# Side-chain replacements in a nanobody against RsfS

The target is ribosomal silencing factor RsfS from Aeromonadales.

Target sequence: MIINTTNEFDTTAKLQEAAIRSLESSKALDIIAIDVKEHSSITDTMLICTGTSNRHVCAIADRLVDYLAKHGIHGVEVDGTAEGKWVLADLGNVMVHIMQDEARQRYQLENLYRCMAAGIDEQ

Starting nanobody, numbered sequentially along the chain: QVQLQESGGGLVQAGGSLRLSCAASGNLSSIDINGWYRQAPGKEREFVAAIIRRLFFFYADSVKGRFTISRDNAKNTVYLQMNSLKPEDTAVYYCASENLDYWGQGTQVTVSS

This is the structural model for those sequences.
């Protein structure tokens, strides 16, 4: 969990919008947001976007962390930068997935969340 | 292909605990998304818990605070620690991985009052 002490991103909506601005400025593709509050005690929104290479994915993540730090949000945990195929950034109320297209198509996190919310006998 | 095998089910009295295990084998060197689902008689299979890369944990409202999902990467095994069990937790528990492409055969959990 990230504790916001002196920043303008003190709600999920504001943090989500700031994260999206950073992703857009880094040329991330196909940015979507999914409300996951019902199934997570900490995270309200899952952001998913696409990077075009391992270097681009990692750069998107690095810029996001730097952008948030400049606005008073520190301690963002990031995972997956060694390979750069699927990097996760934990912003607390917002979870960011930065994925190369192959990984995004393979895991289909949007479909996974849908199955969490509903019965799967019809799947 | 990936094979998933659940274990650890059984009969337990209400208020008790069980720990389920899901061992993965086969040619999959890493599994990034793991989950537990359950199906009670006459009901649809429902979500219980999921873990994404040991960083993100998701739980059904009915089990929050009582169940804990975890993963031991060295053993390629996912666990579901179930505490404060209730009769309504009675079901066959299935583990699943990835985009729900792989499922185990299930393990029966029965909670008596």
């Amino acid at each position: 969990m990230i504790i916001n002490t002196t920043n303008e991103f003190d709600t999920t909506a504001k943090l989500q919008e700031a994260a999206i601005r950073s992703l857009e400025s880094s040329k991330a593709l196909d940015i979507i947001a999914i409300d996951v509050k019902e199934h997570s005690s900490i995270t309200d929104t899952m952001l998913i976007c696409t990077g075009t290479s391992n270097r681009h994915v990692c750069a998107i993540a690095d810029r996001l962390v730097d952008y948030l730090a400049k606005h008073g949000i520190h301690g963002v945990e990031v995972d997956g930068t060694a390979e750069g195929k699927w990097v996760l950034a934990d912003l607390g109320n917002v979870m960011v997935h930065i994925m190369q297209d192959e990984a995004r198509q393979r895991y289909q996190l949007e479909n996974l969340y849908r199955c969490m919310a509903a019965g799967i006998d019809e799947q | 292909q990936v094979q998933l095998q659940e274990s650890g089910g059984g009969l337990v009295q209400a208020g008790g605990s069980l720990r389920l295990s899901c061992a993965a084998s086969g040619n999959l060197s890493s599994i990034d998304i793991n989950g537990w689902y359950r199906q009670a008689p006459g009901k649809e299979r429902e979500f219980v818990a999921a873990i994404i890369r040991r960083l993100f944990f998701f739980y059904a409202d009915s089990v929050k605070g009582r169940f804990t999902i975890s993963r031991d990467n060295a053993k390629n095994t996912v666990y579901l620690q179930m505490n404060s069990l209730k009769p309504e937790d009675t079901a066959v528990y299935y583990c699943a991985s990835e985009n729900l492409d792989y499922w185990g055969q299930g393990t029966q959990v029965t909670v008596s009052s």

All structures here, and every gain, loss or tie, are computed estimates rather than measurements.

## I to F at position 33

The first mutant changes I to F at position 33, in the binder's CDR1, where the isoleucine packs against target W86, Y107 and L112. The modelled interaction gets weaker, and the starting design remains the incumbent. No reliable pose emerges, so the cause is uncertain, but a rigid ring may be too bulky between these large neighbours.

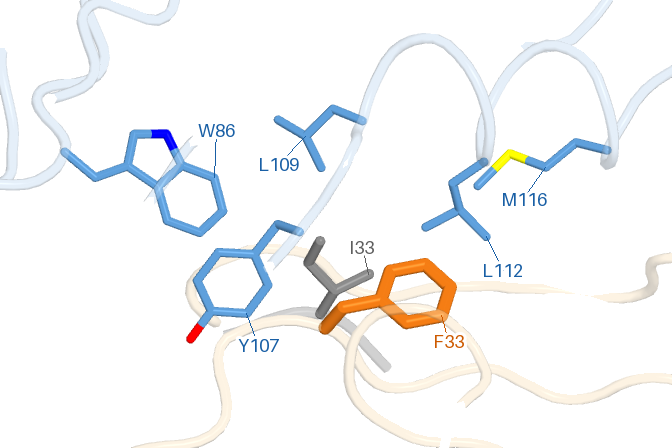
I to F at position 33 near target W86, Y107 and L112, with the old side chain gray, the new one orange and target residues blue. Each close-up shows one of several predicted models, with close polar atoms joined by dashes; a bond that most other predictions lack is treated as absent in the text.

## Y to E at position 59 and L to F at position 100

Here Y to E at position 59 accompanies L to F at position 100. Binder Y59, in CDR2, makes a backbone-to-backbone hydrogen bond with target H39, while L100, in CDR3, rests on the target's helical L112 and C115.

The modelled interaction is essentially unchanged, and the incumbent stays. Binder E59 keeps the bond, which needs no particular side chain, and F100 touches only L112. New CDR2 packing may offset lost framework contacts with target I120.

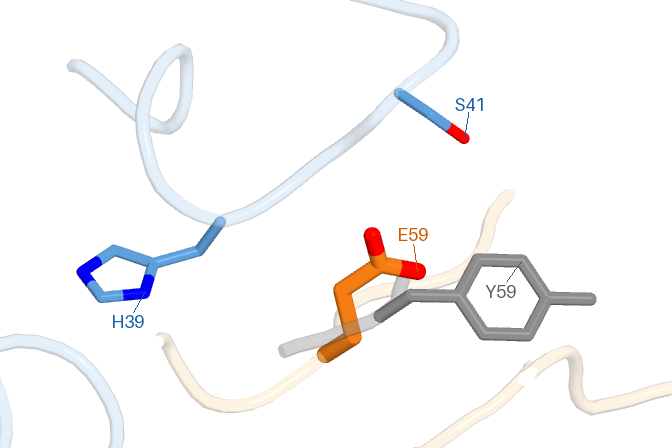
Y to E at position 59, with target H39 and S41.

## F to G at position 56

The CDR2 residue F56 lies against L88, D90 and M95 on the target's strands. Replacing F with G at position 56 weakens the modelled interaction and leaves no dependable pose. Glycine removes the ring and loosens the backbone, either of which could unsettle the loop.

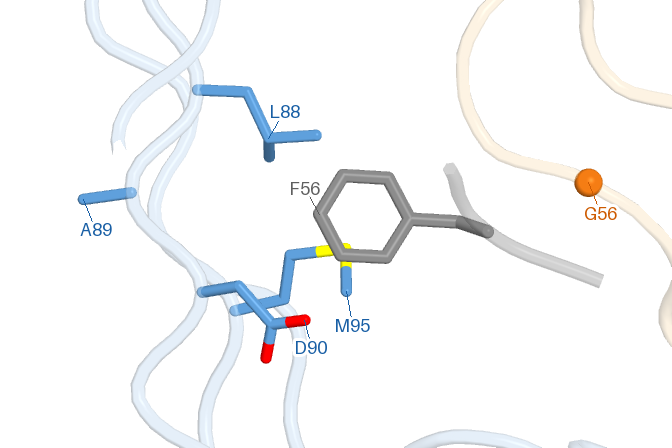
F to G at position 56, with target L88, D90 and M95.

## F to V at position 58

This mutant has F to V at position 58, where the CDR2 ring touches target V36, H39, S40, M95 and M116. The modelled interaction holds about level, so the replacement is not kept. Valine retains H39, S40 and M116, while binder F56 trades target L88 for T43 and M46. A ring at 58 appears dispensable, perhaps because its neighbour can repack.

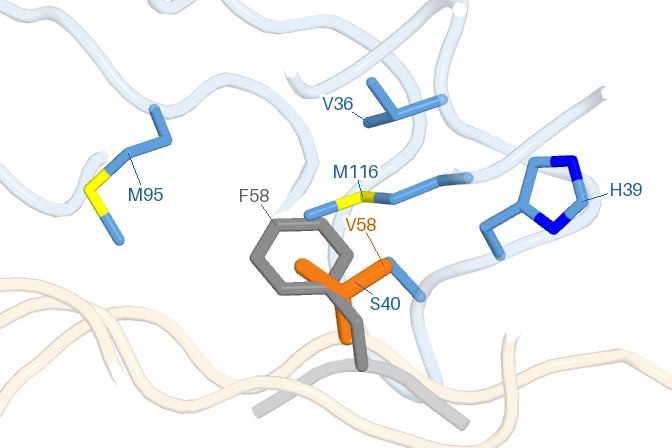
F to V at position 58, with target V36, H39, S40, M95 and M116.

## N to R at position 99

In CDR3, N99 packs against target Y107. With N to R at position 99, the modelled interaction gets weaker. The complex cannot be placed with confidence, though a long, positive side chain would plausibly be unwelcome near target R106.

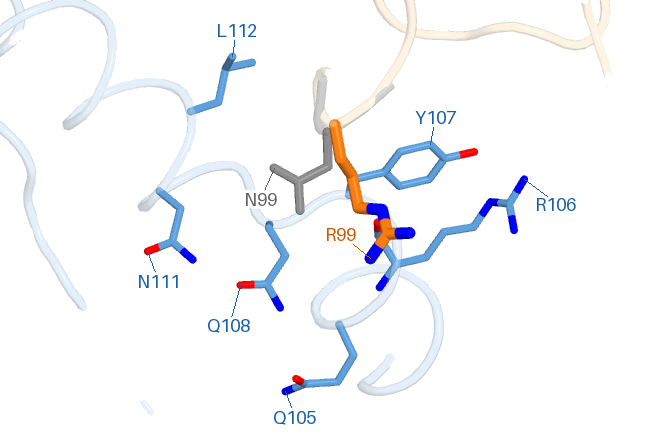
N to R at position 99, with target R106 and Y107.

## R to W at position 53

Binder R53, in CDR2, forms a salt bridge with target D79, hydrogen-bonds to the backbone of W86 and packs on W86 and L88. Changing R to W at position 53 makes the modelled interaction much weaker, with no trustworthy pose. Tryptophan probably lacks both the charge and the slender reach that suit this site.

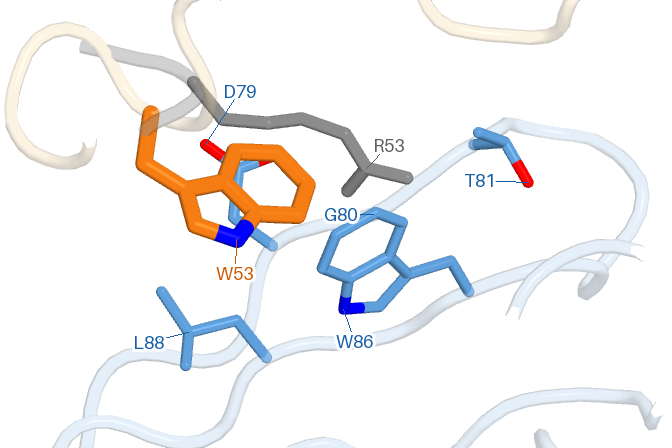
R to W at position 53, with target D79, W86 and L88.

## D to E at position 101

The next replacement is D to E at position 101, a CDR3 residue without steady target contact. The modelled interaction gets stronger, and this mutant becomes the incumbent. Binder E101 forms a salt bridge with target R106, although framework R45 loses its backbone bond to target I120. The extra methylene apparently brings the same negative charge within reach of a partner.

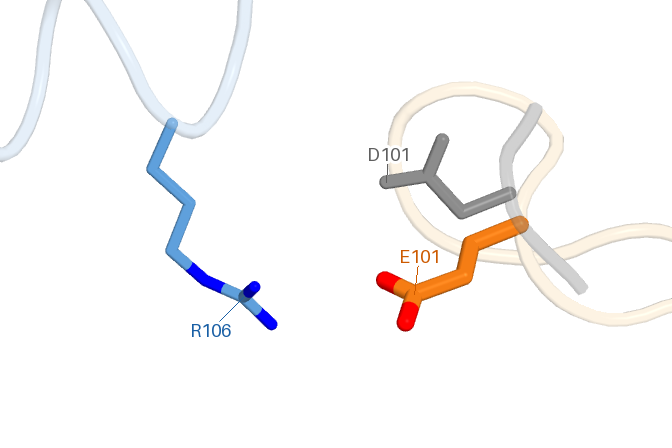
D to E at position 101, with target R106.

## A to Y at position 50 and N to S at position 99

This mutant combines A to Y at position 50 with N to S at position 99. Binder A50, in CDR2, only grazes target M116, and N99 lies on target Y107.

The result is a weaker modelled interaction, and both replacements are dropped. Binder Y50 packs on target L112 and M116, and S99 adds a hydrogen bond to the Y107 backbone, but framework F47 loses target H39. The tyrosine may crowd its neighbours, though its effect cannot be separated from the serine's.

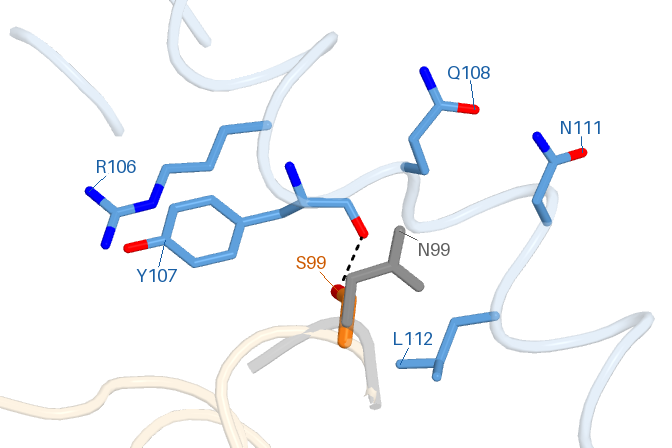
N to S at position 99, with target R106, Y107 and Q108.

## F to Y at position 58 and Y to D at position 59

Adjacent residues change together: F to Y at position 58 and Y to D at position 59. Binder F58 sits among target V36, H39, S40, M95 and M116, and Y59 bonds to the H39 backbone.

The modelled interaction weakens sharply, and no credible pose remains. Burying a hydroxyl at 58 could be costly, or aspartate could disturb the backbone at 59. Charge alone seems a poor explanation, since an earlier mutant tolerates glutamate there.

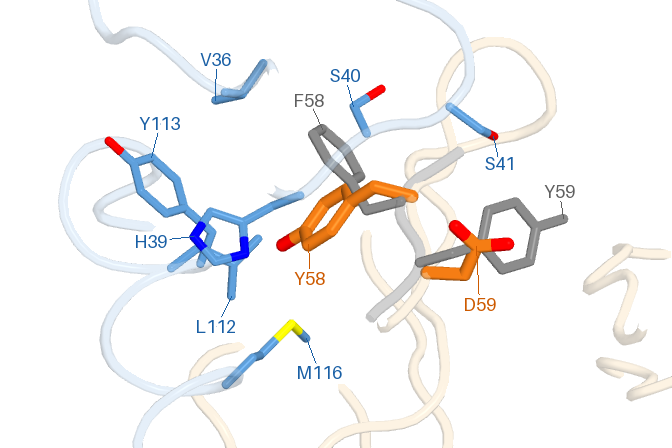
F to Y at position 58 and Y to D at position 59, with target V36, H39, S40 and M116.

## F to Y at position 56

In the incumbent, binder F56 contacts target L88, D90, M95 and H97. Replacing F with Y at position 56 gives a weaker modelled interaction. The tyrosine hydrogen-bonds to D90 but leaves H97, and binder N99 loses target Y107. The new bond may not repay the cost of stripping water from the hydroxyl and shifting the packing.

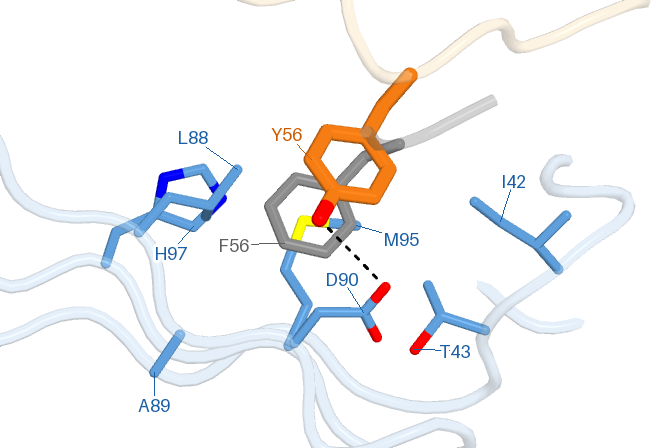
F to Y at position 56, with target L88, D90, M95 and H97.

## I to L at position 33 and L to F at position 100

Here I to L at position 33 joins L to F at position 100. Binder I33 touches target W86, Y107 and L112, and L100 touches L112 and C115.

The modelled interaction becomes far weaker, without a reliable pose. Because F100 appears earlier in a neutral mutant, suspicion falls on the altered branching at 33, or on the combination, since both positions border target L112.

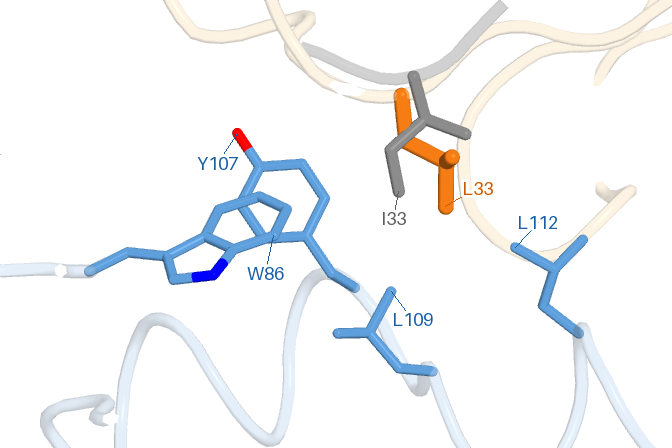
I to L at position 33, with target W86, Y107 and L112.

## F to L at position 58

This mutant makes the replacement F to L at position 58, whose ring spans target V36, H39, S40, M95 and M116. The modelled interaction strengthens, and the mutant takes over as incumbent, keeping E101.

Leucine touches only H39 and M116. Elsewhere, binder R54 gains a salt bridge with target E77 and a hydrogen bond to the V78 backbone, binder R45 regains its bond to target I120, and binder F56 leaves target L88 and D90. The smaller side chain probably lets CDR2 settle differently, so the benefit may arise away from the replacement itself.

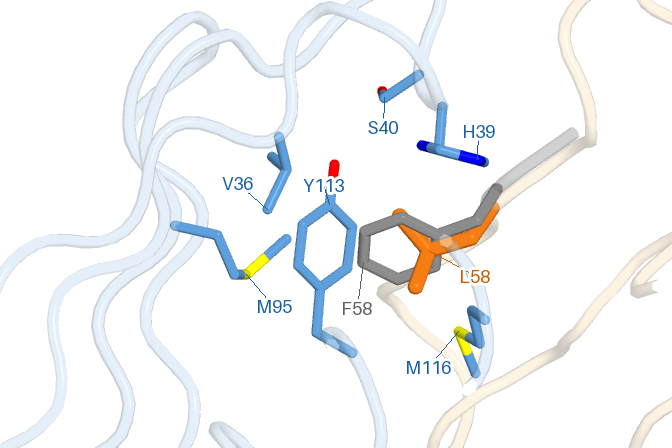
F to L at position 58, with target V36, H39, S40, M95 and M116.

## D to R at position 32 and L to M at position 58

Next come D to R at position 32 and L to M at position 58. Binder D32, in CDR1, packs on target W86 and Y107 and hydrogen-bonds to the latter, while L58 contacts target H39 and M116.

Together they weaken the modelled interaction. Binder R32 exchanges the hydrogen bond for a salt bridge with target E83, and M58 additionally reaches target Y113. Immobilizing these more flexible side chains may cost more than the contacts return, but neither can be blamed individually.

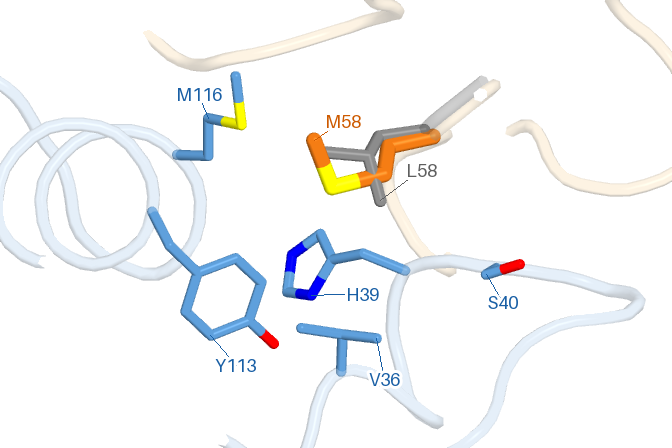
L to M at position 58, with target H39, Y113 and M116.

## L to V at position 58

With L to V at position 58, the binder changes the residue lying against target H39 and M116. The modelled interaction gets much weaker. Valine keeps only H39, while binder F47 loses target H39 and binder F56 loses target H97.

Valine seems too short to hold the arrangement that leucine supports. Its earlier tie was against phenylalanine, in a design without E101: an outcome depends on both the comparison and the background.

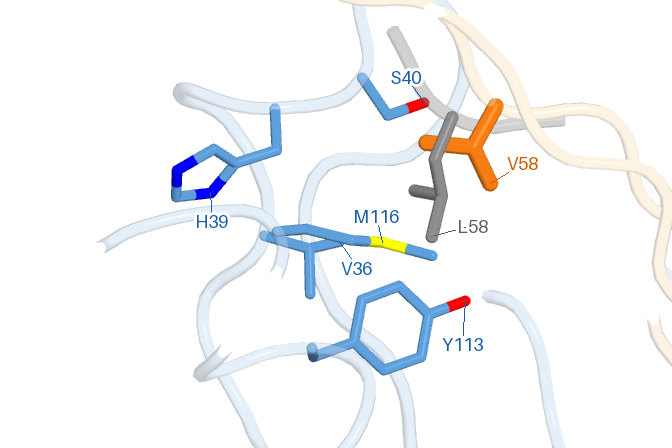
L to V at position 58, with target H39 and M116.

## R to K at position 53 and F to W at position 56

This mutant pairs R to K at position 53 with F to W at position 56. Binder R53 makes its salt bridge to target D79 and its contacts with W86 and L88, while F56 now rests on target T43, M46, M95 and H97.

The modelled interaction gets stronger, and both replacements join L58 and E101 in the new incumbent. Binder K53 packs on D79 without the salt bridge and retains the W86 and L88 contacts. Binder W56 keeps the old ring's partners, adds target V36 and hydrogen-bonds to T43. Binder R54 moves from target E77 to D79. The larger ring plausibly fills its site better while lysine preserves arginine's reach, but the credit belongs to the pair.

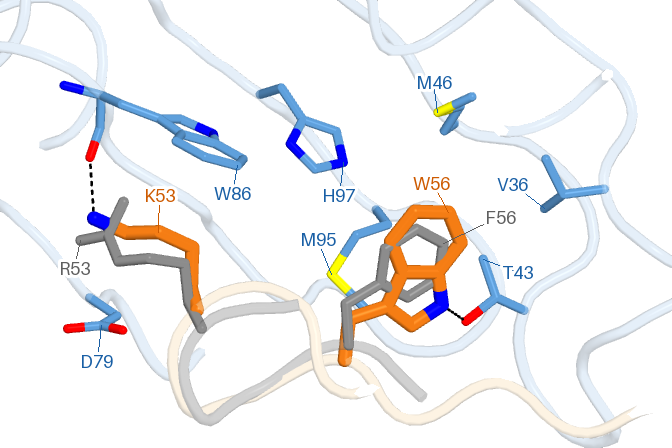
R to K at position 53 and F to W at position 56, with target T43, M46, D79, W86 and M95.

## F to M at position 57

Binder F57, in CDR2, merely brushes target S40. After the replacement F to M at position 57, the modelled interaction is weaker. Methionine makes no steady target contact, and framework contacts with target H39 and I120 slip even as CDR3 gains bonds to target R106. Direct contacts explain little here, although the ring may help shape its own loop.

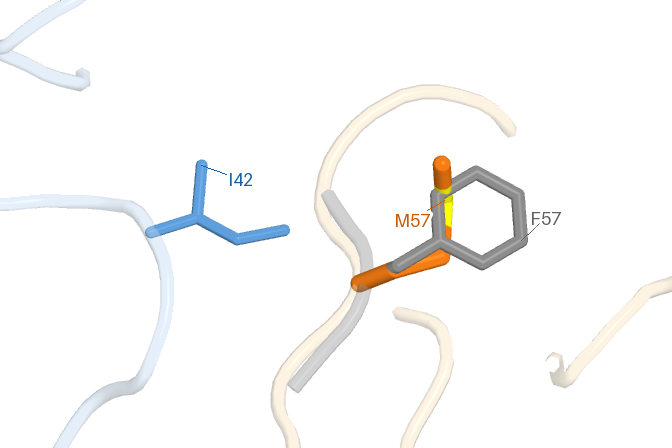
F to M at position 57, with target I42.

## N to E at position 99

By now binder N99 both packs on target Y107 and hydrogen-bonds to its backbone. Changing N to E at position 99 greatly weakens the modelled interaction. Glutamate forms a salt bridge with target R106 but loses the backbone bond, and binder E98 leaves target Y107. A carboxylate cannot donate a hydrogen bond as an amide can, and placing it between binder E98 and E101 probably crowds negative charge.

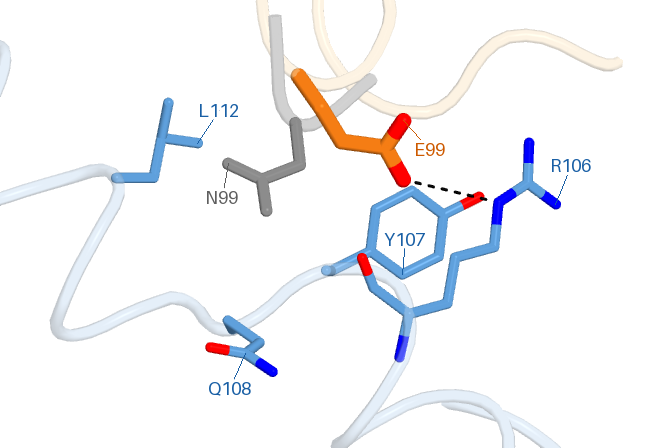
N to E at position 99, with target R106 and Y107.

## R to Q at position 54

Binder R54, in CDR2, engages target D79 through packing, a salt bridge and a hydrogen bond from its own backbone. The replacement R to Q at position 54 leaves the modelled interaction weaker. Neutral glutamine has no steady target contact. Binder K53 takes up a salt bridge with D79, but this apparently does not compensate.

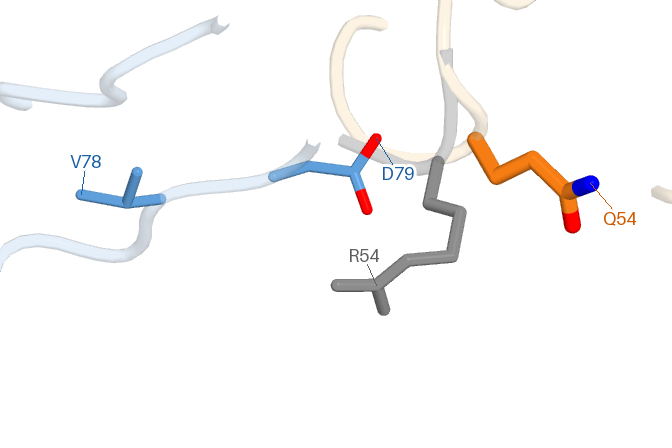
R to Q at position 54, with target V78 and D79.

## L to P at position 58 and E to R at position 98

This mutant carries L to P at position 58 and E to R at position 98. Binder L58 touches target H39, S40 and M116, and E98, in CDR3, packs on target Y107.

A much weaker modelled interaction follows. Binder P58 retains only M116, R98 sits close to the like-charged target R106, and CDR1 loses packing on target W86 and Y107. Backbone distortion by proline and charge repulsion are both plausible causes.

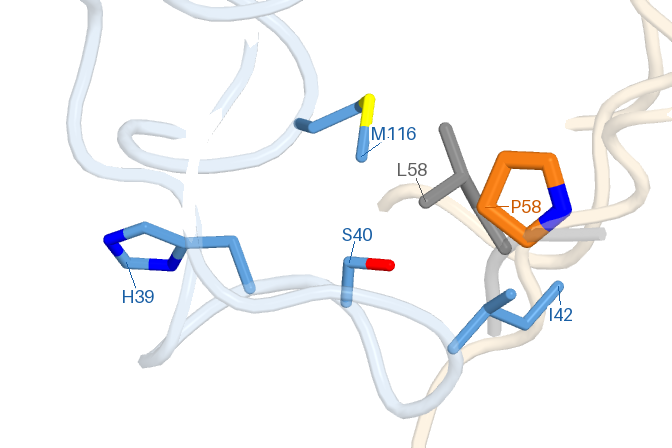
L to P at position 58, with target H39, S40 and M116.

## What the predictions favor against RsfS

The best design carries R to K at position 53, F to W at position 56, F to L at position 58 and D to E at position 101. Its modelled interaction is much stronger than the starting design's, and its interface is predicted with confidence.

Final sequence: QVQLQESGGGLVQAGGSLRLSCAASGNLSSIDINGWYRQAPGKEREFVAAIIKRLWFLYADSVKGRFTISRDNAKNTVYLQMNSLKPEDTAVYYCASENLEYWGQGTQVTVSS

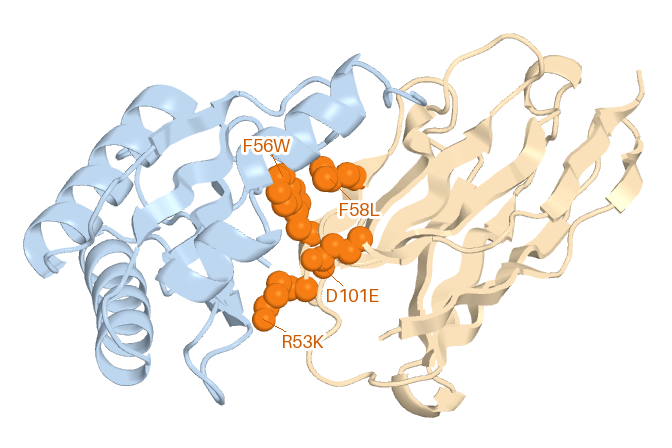
The whole final complex, with the target pale blue, the binder pale orange and side chains that differ from the start as orange spheres.

In CDR2, the predictions favor slender, positive side chains at 53 and 54, beside target D79. They favor a large aromatic at 56, with tryptophan, tested only alongside K53, covering target V36, T43, M46, M95 and H97. Position 58 prefers leucine against target H39, S40 and M116, while 57 does better with phenylalanine than methionine, and 59 contributes through its backbone.

Around the target's helical residues, the models favor isoleucine at binder position 33 against W86, Y107 and L112, a neutral amide at 99 beside Y107, and glutamate at 101 to reach R106. Binder L100 adds hydrophobic packing on target L112, and the framework covers target H39, M116 and I120.

The predictions discourage rings at 33 and 53, glycine or tyrosine at 56, loss of charge at 54, shortening of L58 and either charge at 99. Proline at 58 and arginine at 98 are suspect, though tested only together. Several mutants gain a hydrogen bond or salt bridge and still weaken in the model, so a new contact is best judged alongside what it displaces.